The target is a bacterial carboxymuconolactone decarboxylase-like domain-containing protein.

Target sequence: MSEIPKRYTQFKEDYPEVIAAYEALGNAVHSAGPLDDKTRALIKLAISTGARLEGAVHSHARKALKTGVTKEEIQQVAILALPTIGLPSMMAAFSWIDDVLKD

Starting nanobody, numbered sequentially rather than by an antibody scheme: QVQLQESGGGLEQAGDSLRLSCAASGLTLKNYGVGWFRQAPGKEREFVAYINPSGDNTYYTNSVKGRFTISRDNAKNTVYLQMNSLKPEDTAVYYCAREAPDFDGDEEEEYHYWGQGTQVTVSS

Predicted complex (target, then binder):
Amino acid sequence: MSEIPKRYTQFKEDYPEVIAAYEALGNAVHSAGPLDDKTRALIKLAISTGARLEGAVHSHARKALKTGVTKEEIQQVAILALPTIGLPSMMAAFSWIDDVLKD
Amino acid sequence: QVQLQESGGGLEQAGDSLRLSCAASGLTLKNYGVGWFRQAPGKEREFVAYINPSGDNTYYTNSVKGRFTISRDNAKNTVYLQMNSLKPEDTAVYYCAREAPDFDGDEEEEYHYWGQGTQVTVSS
């Protein structure tokens, strides 16, 4: 049992219709095309890197590892963002990926 | 109604085999990872096995490696746990769970949909 409710869980309890719609959107997007789970995971990691969302980067790096992609492939996702988002932003994402790879 | 339903539990002898099923209704398992978990009396729920969406990657807790096999049949919207060489320590309520979609938050639960569980009891 969780000792402290997560922010998402509390929001879901307070706004169940909003979360239901968000989950339905997620399910629809997830199934909208033919991409396999490895490709989807790396793309979601890249989007999170570009959006500079630390929690999302942690989450998607963990999910990518479960698809069988390598640590080097995960690191390259952040590196590929460098020309677009700049060195400070890329290094931040790289450090967030490193948080997951050290676990 | 959205439901995951485990079935196939029962009373078995050590060394026997048992196959659990996890069938979904109102919810697709295709394109999502599925995990099996178990909870023995007085203990915390623990991870048993995981299968990725395509079925080509599986992971097992150490105590069941070589004895348990997770598989999926997407046409039947069902995931299975084949449990061979059962031991008394495998006694537990077994739960299946489907992964959440790829949401963007560290704070989100990894599994959003859970079954009610099926009892497996292994006597020596």

All structures and binding effects described here are predicted, not measured.

## Candidate 1

How does N31S/S54Y/E99D compare with the starting design, the first reference?

Prediction: It ranks lower. In the reference, binder N31 and S54 only graze the target, while CDR3's E99 forms a salt bridge with target K66. Aspartate may be too short for that bridge, but the candidate has no reliable pose to confirm this.

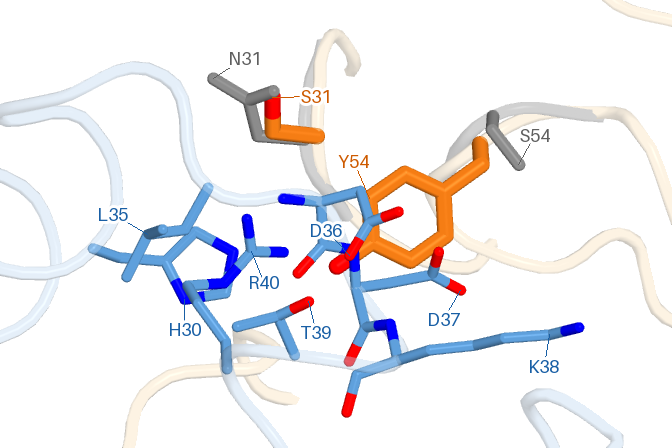
N31S/S54Y overlaid on the earlier design's pose near target H30, D37 and R40, with old side chains gray, new ones orange and target residues blue. Here and below, any dashes link polar atoms that lie close in one sampled model; the discussion ignores those that don't recur across predictions.

## Candidate 2

What does N31F/D104P do?

Prediction: It ranks higher and becomes the reference. In CDR1, a glancing asparagine gives way to a ring that packs against target N27, H30 and S31. In CDR3, proline gives up the aspartate's hydrogen bonds to target A56 and H60, while binder R98 gains a salt bridge with target E23. The added packing may outweigh the lost bonds.

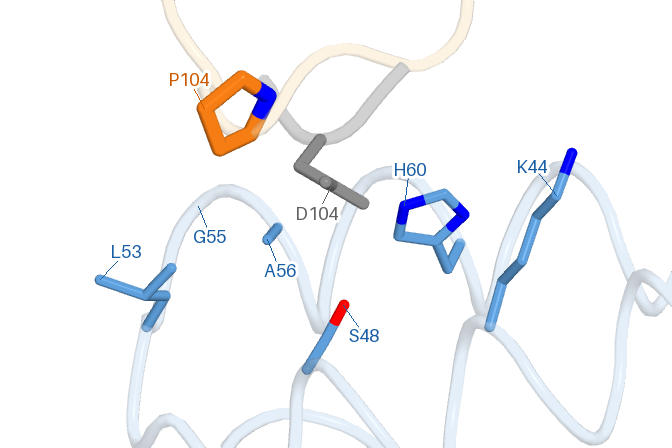
D104P near target G55, A56 and H60.

## Candidate 3

How does CDR2 respond to Y50L/N52R/P53V?

Prediction: The candidate ranks far lower, with no dependable pose. Reference Y50 rests on target K66 and P53 on target D37, with binder N52 lightly touching both. Lost packing or crowding by arginine could be responsible.

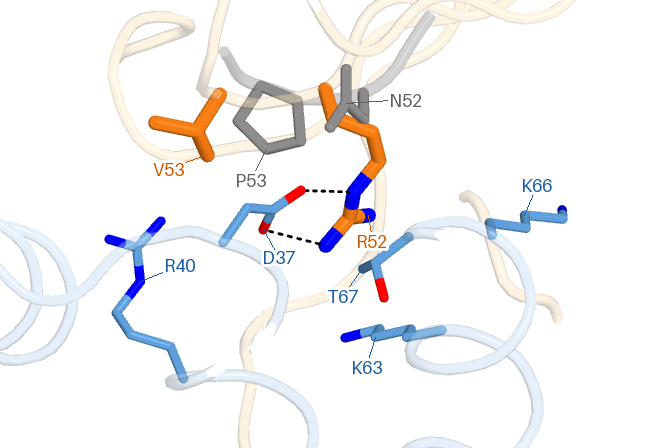
N52R/P53V near target D37, K66 and T67.

## Candidate 4

What happens with P101S alone, in CDR3?

Prediction: It ranks higher and is carried forward. Proline packs on target E23, whereas serine hydrogen-bonds to it. Binder T28 also engages target N27, while binder D106 lets go of target H58. A hydrogen-bond donor plausibly suits the nearby carboxylate, though a freer backbone may also help.

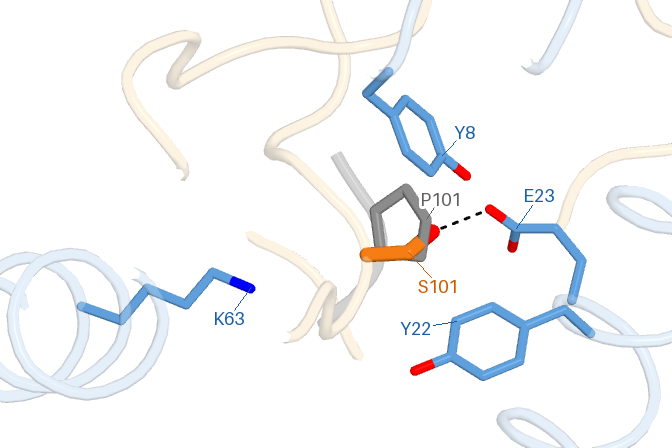
P101S beside target Y22 and E23.

## Candidate 5

Where does T28G/N52K/P104Q land?

Prediction: Far lower than the reference, and its pose is uncertain. The substitutions remove the side chains through which binder T28 hydrogen-bonds to target N27 and binder N52 to target D37, either of which could matter. Reference P104 has only faint contact.

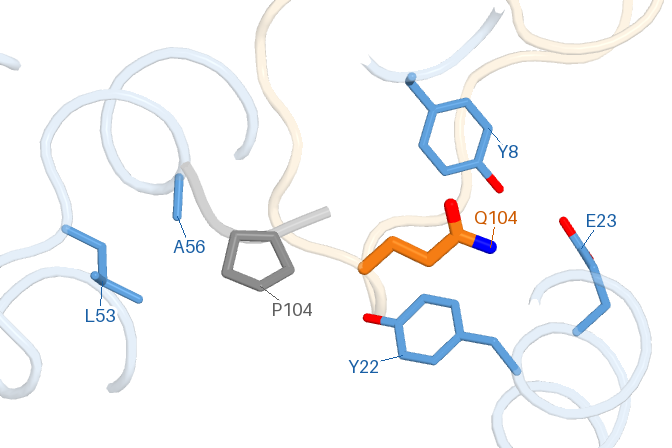
P104Q overlaid on the earlier design's pose near target Y22, L53 and A56.

## Candidate 6

What follows from F103L/E108R in CDR3?

Prediction: It ranks about level, so the reference stays. Binder F103 packs on target Y8, and leucine packs on target Y22 instead, perhaps an even hydrophobic trade. Neither residue at binder position 108 holds a steady contact.

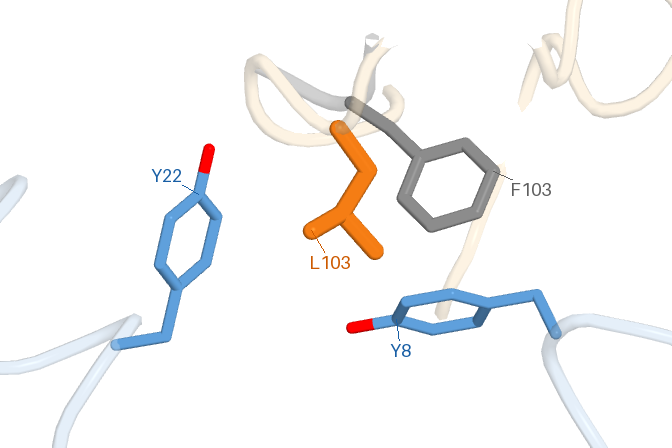
F103L with target Y8 and Y22.

## Candidate 7

What is the effect of N57G in CDR2?

Prediction: The design ranks lower. Asparagine packs on target T67 and hydrogen-bonds to its backbone; glycine does neither. Binder N52 and Y59 also lose hydrogen bonds to target D37 and L65, suggesting that this side chain helps seat the loop.

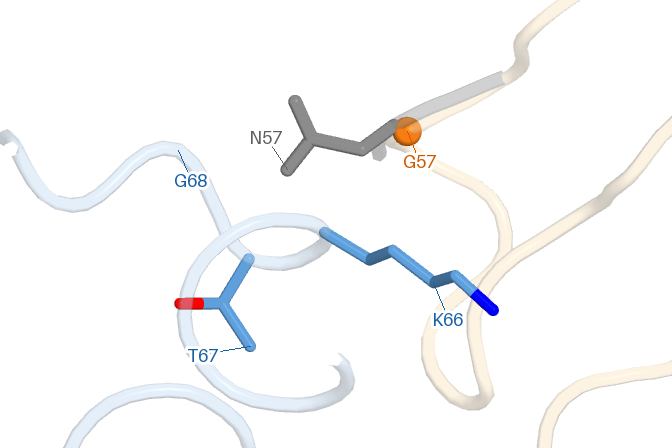
N57G beside target K66, T67 and G68.

## Candidate 8

How does F31N, restoring the starting residue, fare?

Prediction: It ranks lower. Asparagine hydrogen-bonds to target N27 and H30 but packs only on H30, where the ring also covers target N27 and S31. Binder T28 loses its bond to target N27. Broad packing seems more valuable here than polar bonds, which must compete with water.

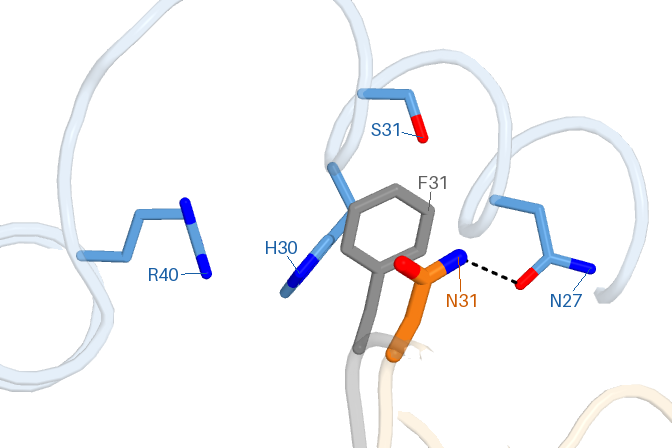
F31N beside target N27, H30 and S31.

## Candidate 9

What comes of E99Q/S101R/Y113Q in CDR3?

Prediction: A lower rank. Binder R101 replaces serine's hydrogen bond to target E23 with a salt bridge and reaches target N27. However, neutral Q99 loses the bridge to target K66, and Q113 abandons tyrosine's hold on target K12 and E23. Binder T28 also leaves target N27. These losses may outweigh arginine's gains.

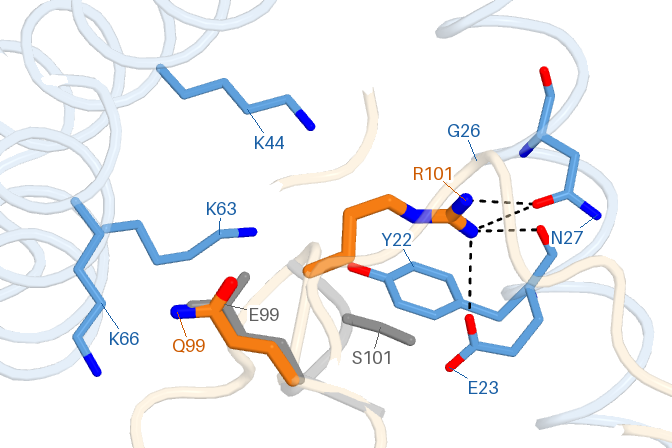
S101R/E99Q near target E23, N27, K63 and K66.

## Candidate 10

How does N52G/Y113H compare?

Prediction: It ranks far lower. Glycine drops the hydrogen bond from binder N52 to target D37. Histidine only brushes target K12 and E23, whereas the longer tyrosine packs on both and hydrogen-bonds to E23. Weakening both sites at once may explain the large drop.

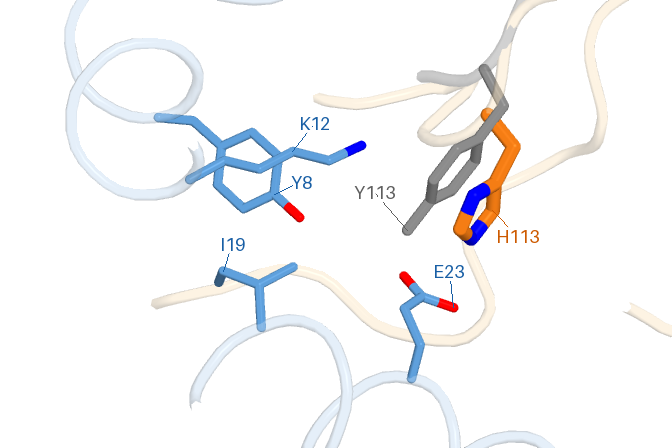
Y113H near target K12 and E23.

## Candidate 11

What does Y32W/E108R/H112A bring?

Prediction: It ranks higher and takes over as the reference. In CDR1, the larger W32 ring keeps tyrosine's packing on target H30 and adds G26, whose missing side chain presumably leaves room. Binder position 108, previously unengaged, forms a backbone hydrogen bond with target K6. Binder A112 keeps histidine's contacts with target Y8 and K12. No single substitution can be credited.

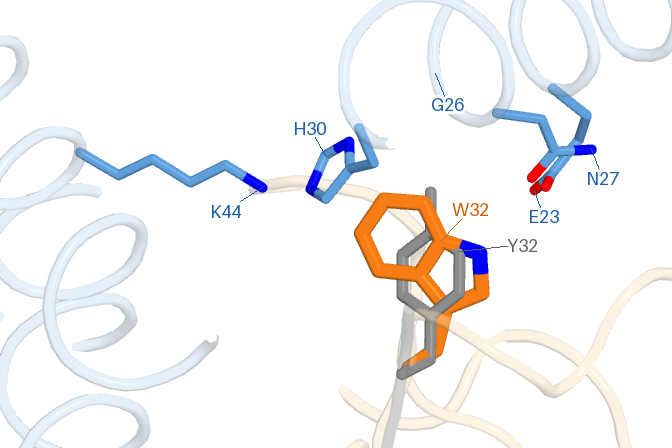
Y32W beside target G26, N27 and H30.

## Candidate 12

Where does N57V/A100E place?

Prediction: Lower than the reference. Binder V57 still packs on target T67 but lacks asparagine's hydrogen bond. Binder E100 keeps alanine's backbone bond to target K63 and adds a salt bridge with target K12, yet sits near the negative target E23. That repulsion, or the lost bridge between binder E99 and target K66, may cancel the gain.

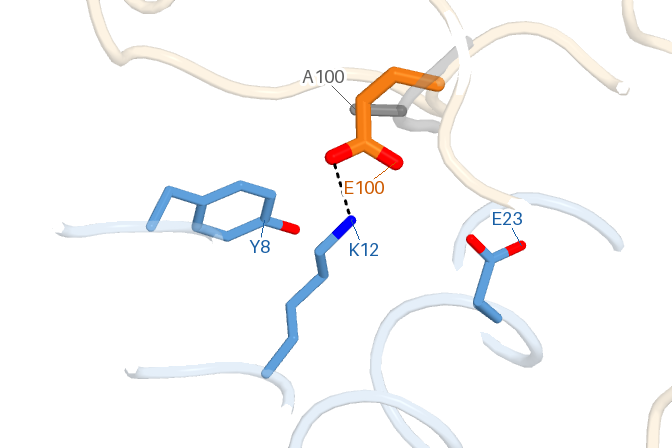
A100E among target Y8, K12 and E23.

## Candidate 13

What results from N52S/S101Q/E107P?

Prediction: The candidate ranks higher and is the new reference. Binder S101 has only slight contact in the preceding design, while the longer glutamine packs on target Y22 and E23 and hydrogen-bonds to the Y22 backbone. Binder S52 loses asparagine's bond to target D37, but neighboring S54 takes it up. Binder P107 forfeits glutamate's contacts, including a salt bridge with target R62, so the gain may come from elsewhere.

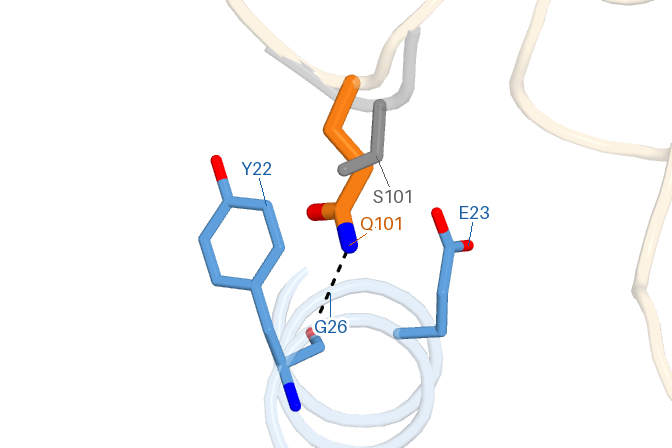
S101Q beside target Y22, E23 and G26.

## Candidate 14

How does W32T/Y59D/Y113D perform?

Prediction: It ranks far lower. Binder T32 loses tryptophan's packing on target G26 and N27, and D59 loses tyrosine's hold on target K66. Replacing tyrosine's packing, binder D113 forms a salt bridge with target K12 but brings negative charge near target E23. Small polar side chains apparently cannot replace these rings all at once.

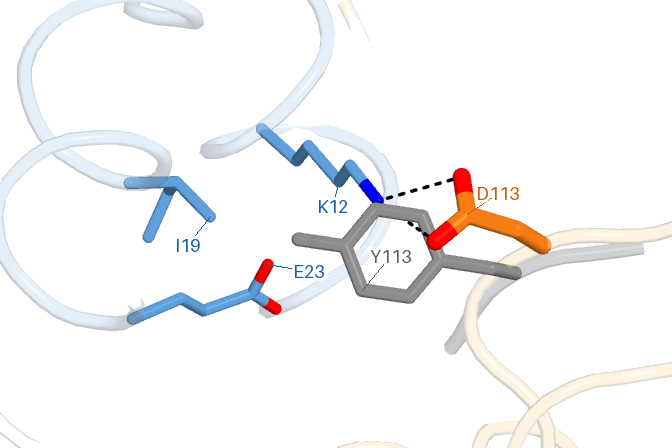
Y113D near target K12 and E23.

## Candidate 15

What about S52G/R108M?

Prediction: It ranks lower. Binder R108 packs on target I4 and K6 and hydrogen-bonds to the backbone of I4 and P5. Methionine, lacking side-chain donors, merely skims this segment. Glycine removes serine's light contact with target D37 and K66 and may also loosen CDR2.

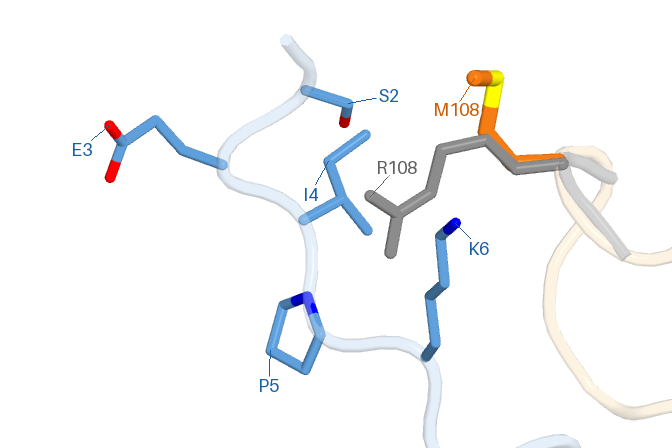
R108M beside target residues S2 to K6.

## Candidate 16

What happens when F31N/Q101P/P104D restores starting residues?

Prediction: The rank is lower. Binder N31 again trades ring packing for hydrogen bonds, as in candidate 8. Binder P101 packs on target Y8, Y22 and E23 but lacks glutamine's bond to the Y22 backbone. Binder D104 loses proline's packing on target Y8 without recovering its original bonds. Each could contribute.

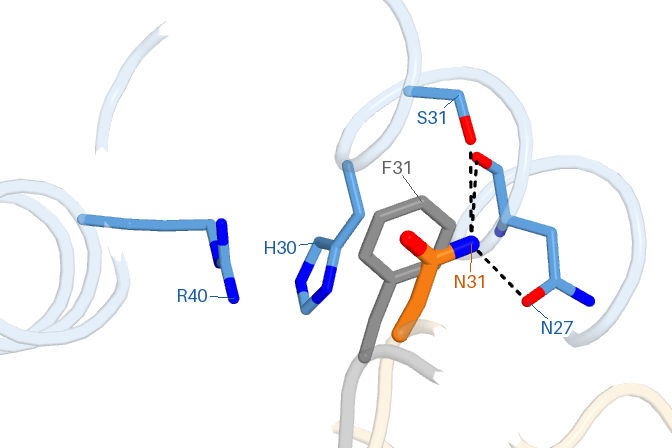
F31N near target N27, H30, S31 and R40.

## Candidate 17

How does W32Y/Q101T/R108E fare?

Prediction: It too ranks lower. Binder Y32 exchanges packing on target G26 and N27 for packing on H30 and a hydrogen bond to N27. Binder T101 bonds to target E23 instead of the Y22 backbone. Binder E108 cannot donate arginine's hydrogen bonds to target I4 and P5, perhaps the clearest loss.

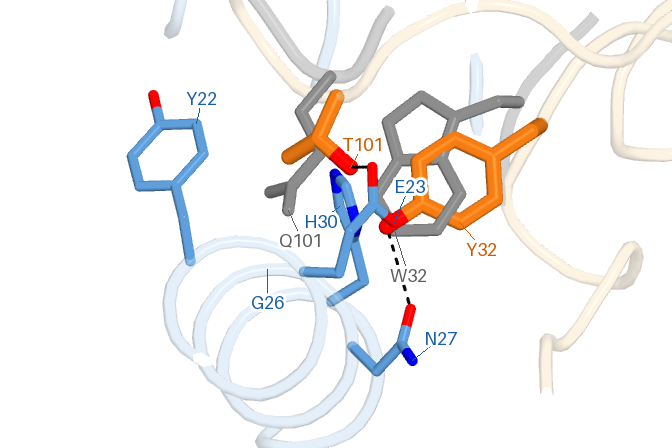
Q101T/W32Y near target Y22, E23, N27 and H30.

## Candidate 18

What is the outcome of Y50L/Y113A?

Prediction: It ranks far lower. Binder L50 still packs on target K66, as tyrosine does, but A113 loses tyrosine's contacts with target K12 and E23. Binder L27 and Q101 also stop packing on target E23. The contacts point toward position 113, although Y50L is never tested alone.

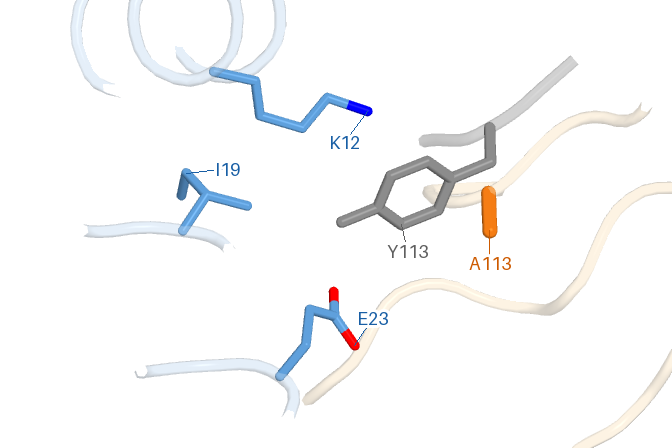
Y113A near target K12, I19 and E23.

## What the predictions favor

Candidate 13 is the best overall, ranking far higher than the start with a confidently predicted interface. It carries N31F/Y32W/N52S/P101Q/D104P/E107P/E108R/H112A.

Final sequence: QVQLQESGGGLEQAGDSLRLSCAASGLTLKFWGVGWFRQAPGKEREFVAYISPSGDNTYYTNSVKGRFTISRDNAKNTVYLQMNSLKPEDTAVYYCAREAQDFPGDPREEYAYWGQGTQVTVSS

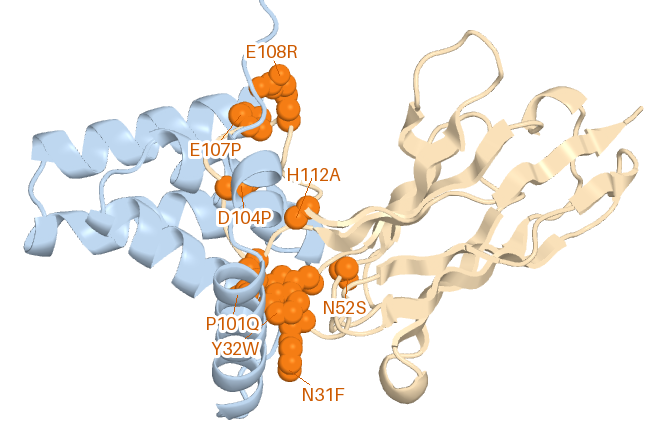
The final complex, with the target pale blue, the binder pale orange and side chains that differ from the start as orange spheres.

The predictions favor large rings at binder positions 31 and 32, covering the target helix from G26 to S31, with T28 hydrogen-bonding to target N27. Single substitutions support phenylalanine over asparagine at 31, asparagine over glycine at 57 and serine over proline at 101. The other preferences rest on combined changes or modelled contacts.

Around target K12, Y22 and E23, the favored binder offers Y113 for packing and hydrogen bonding, R98 for positive charge and a neutral polar Q101. Target K63, K66 and T67 are met by binder Y50, N57, Y59 and the acidic E99, and target D37 by P53 and S54. Binder D102 and E110 pair with target K44 and R62, F103 and P104 add hydrophobic packing, and R108 and E109 hydrogen-bond along the target's N-terminal backbone.

The predictions argue against shrinking the interface rings, especially Y113, adding negative charge beside target E23, and putting glycine or a long basic side chain at binder position 52. Extra hydrogen bonds or salt bridges seem a poor trade here when they cost aromatic packing.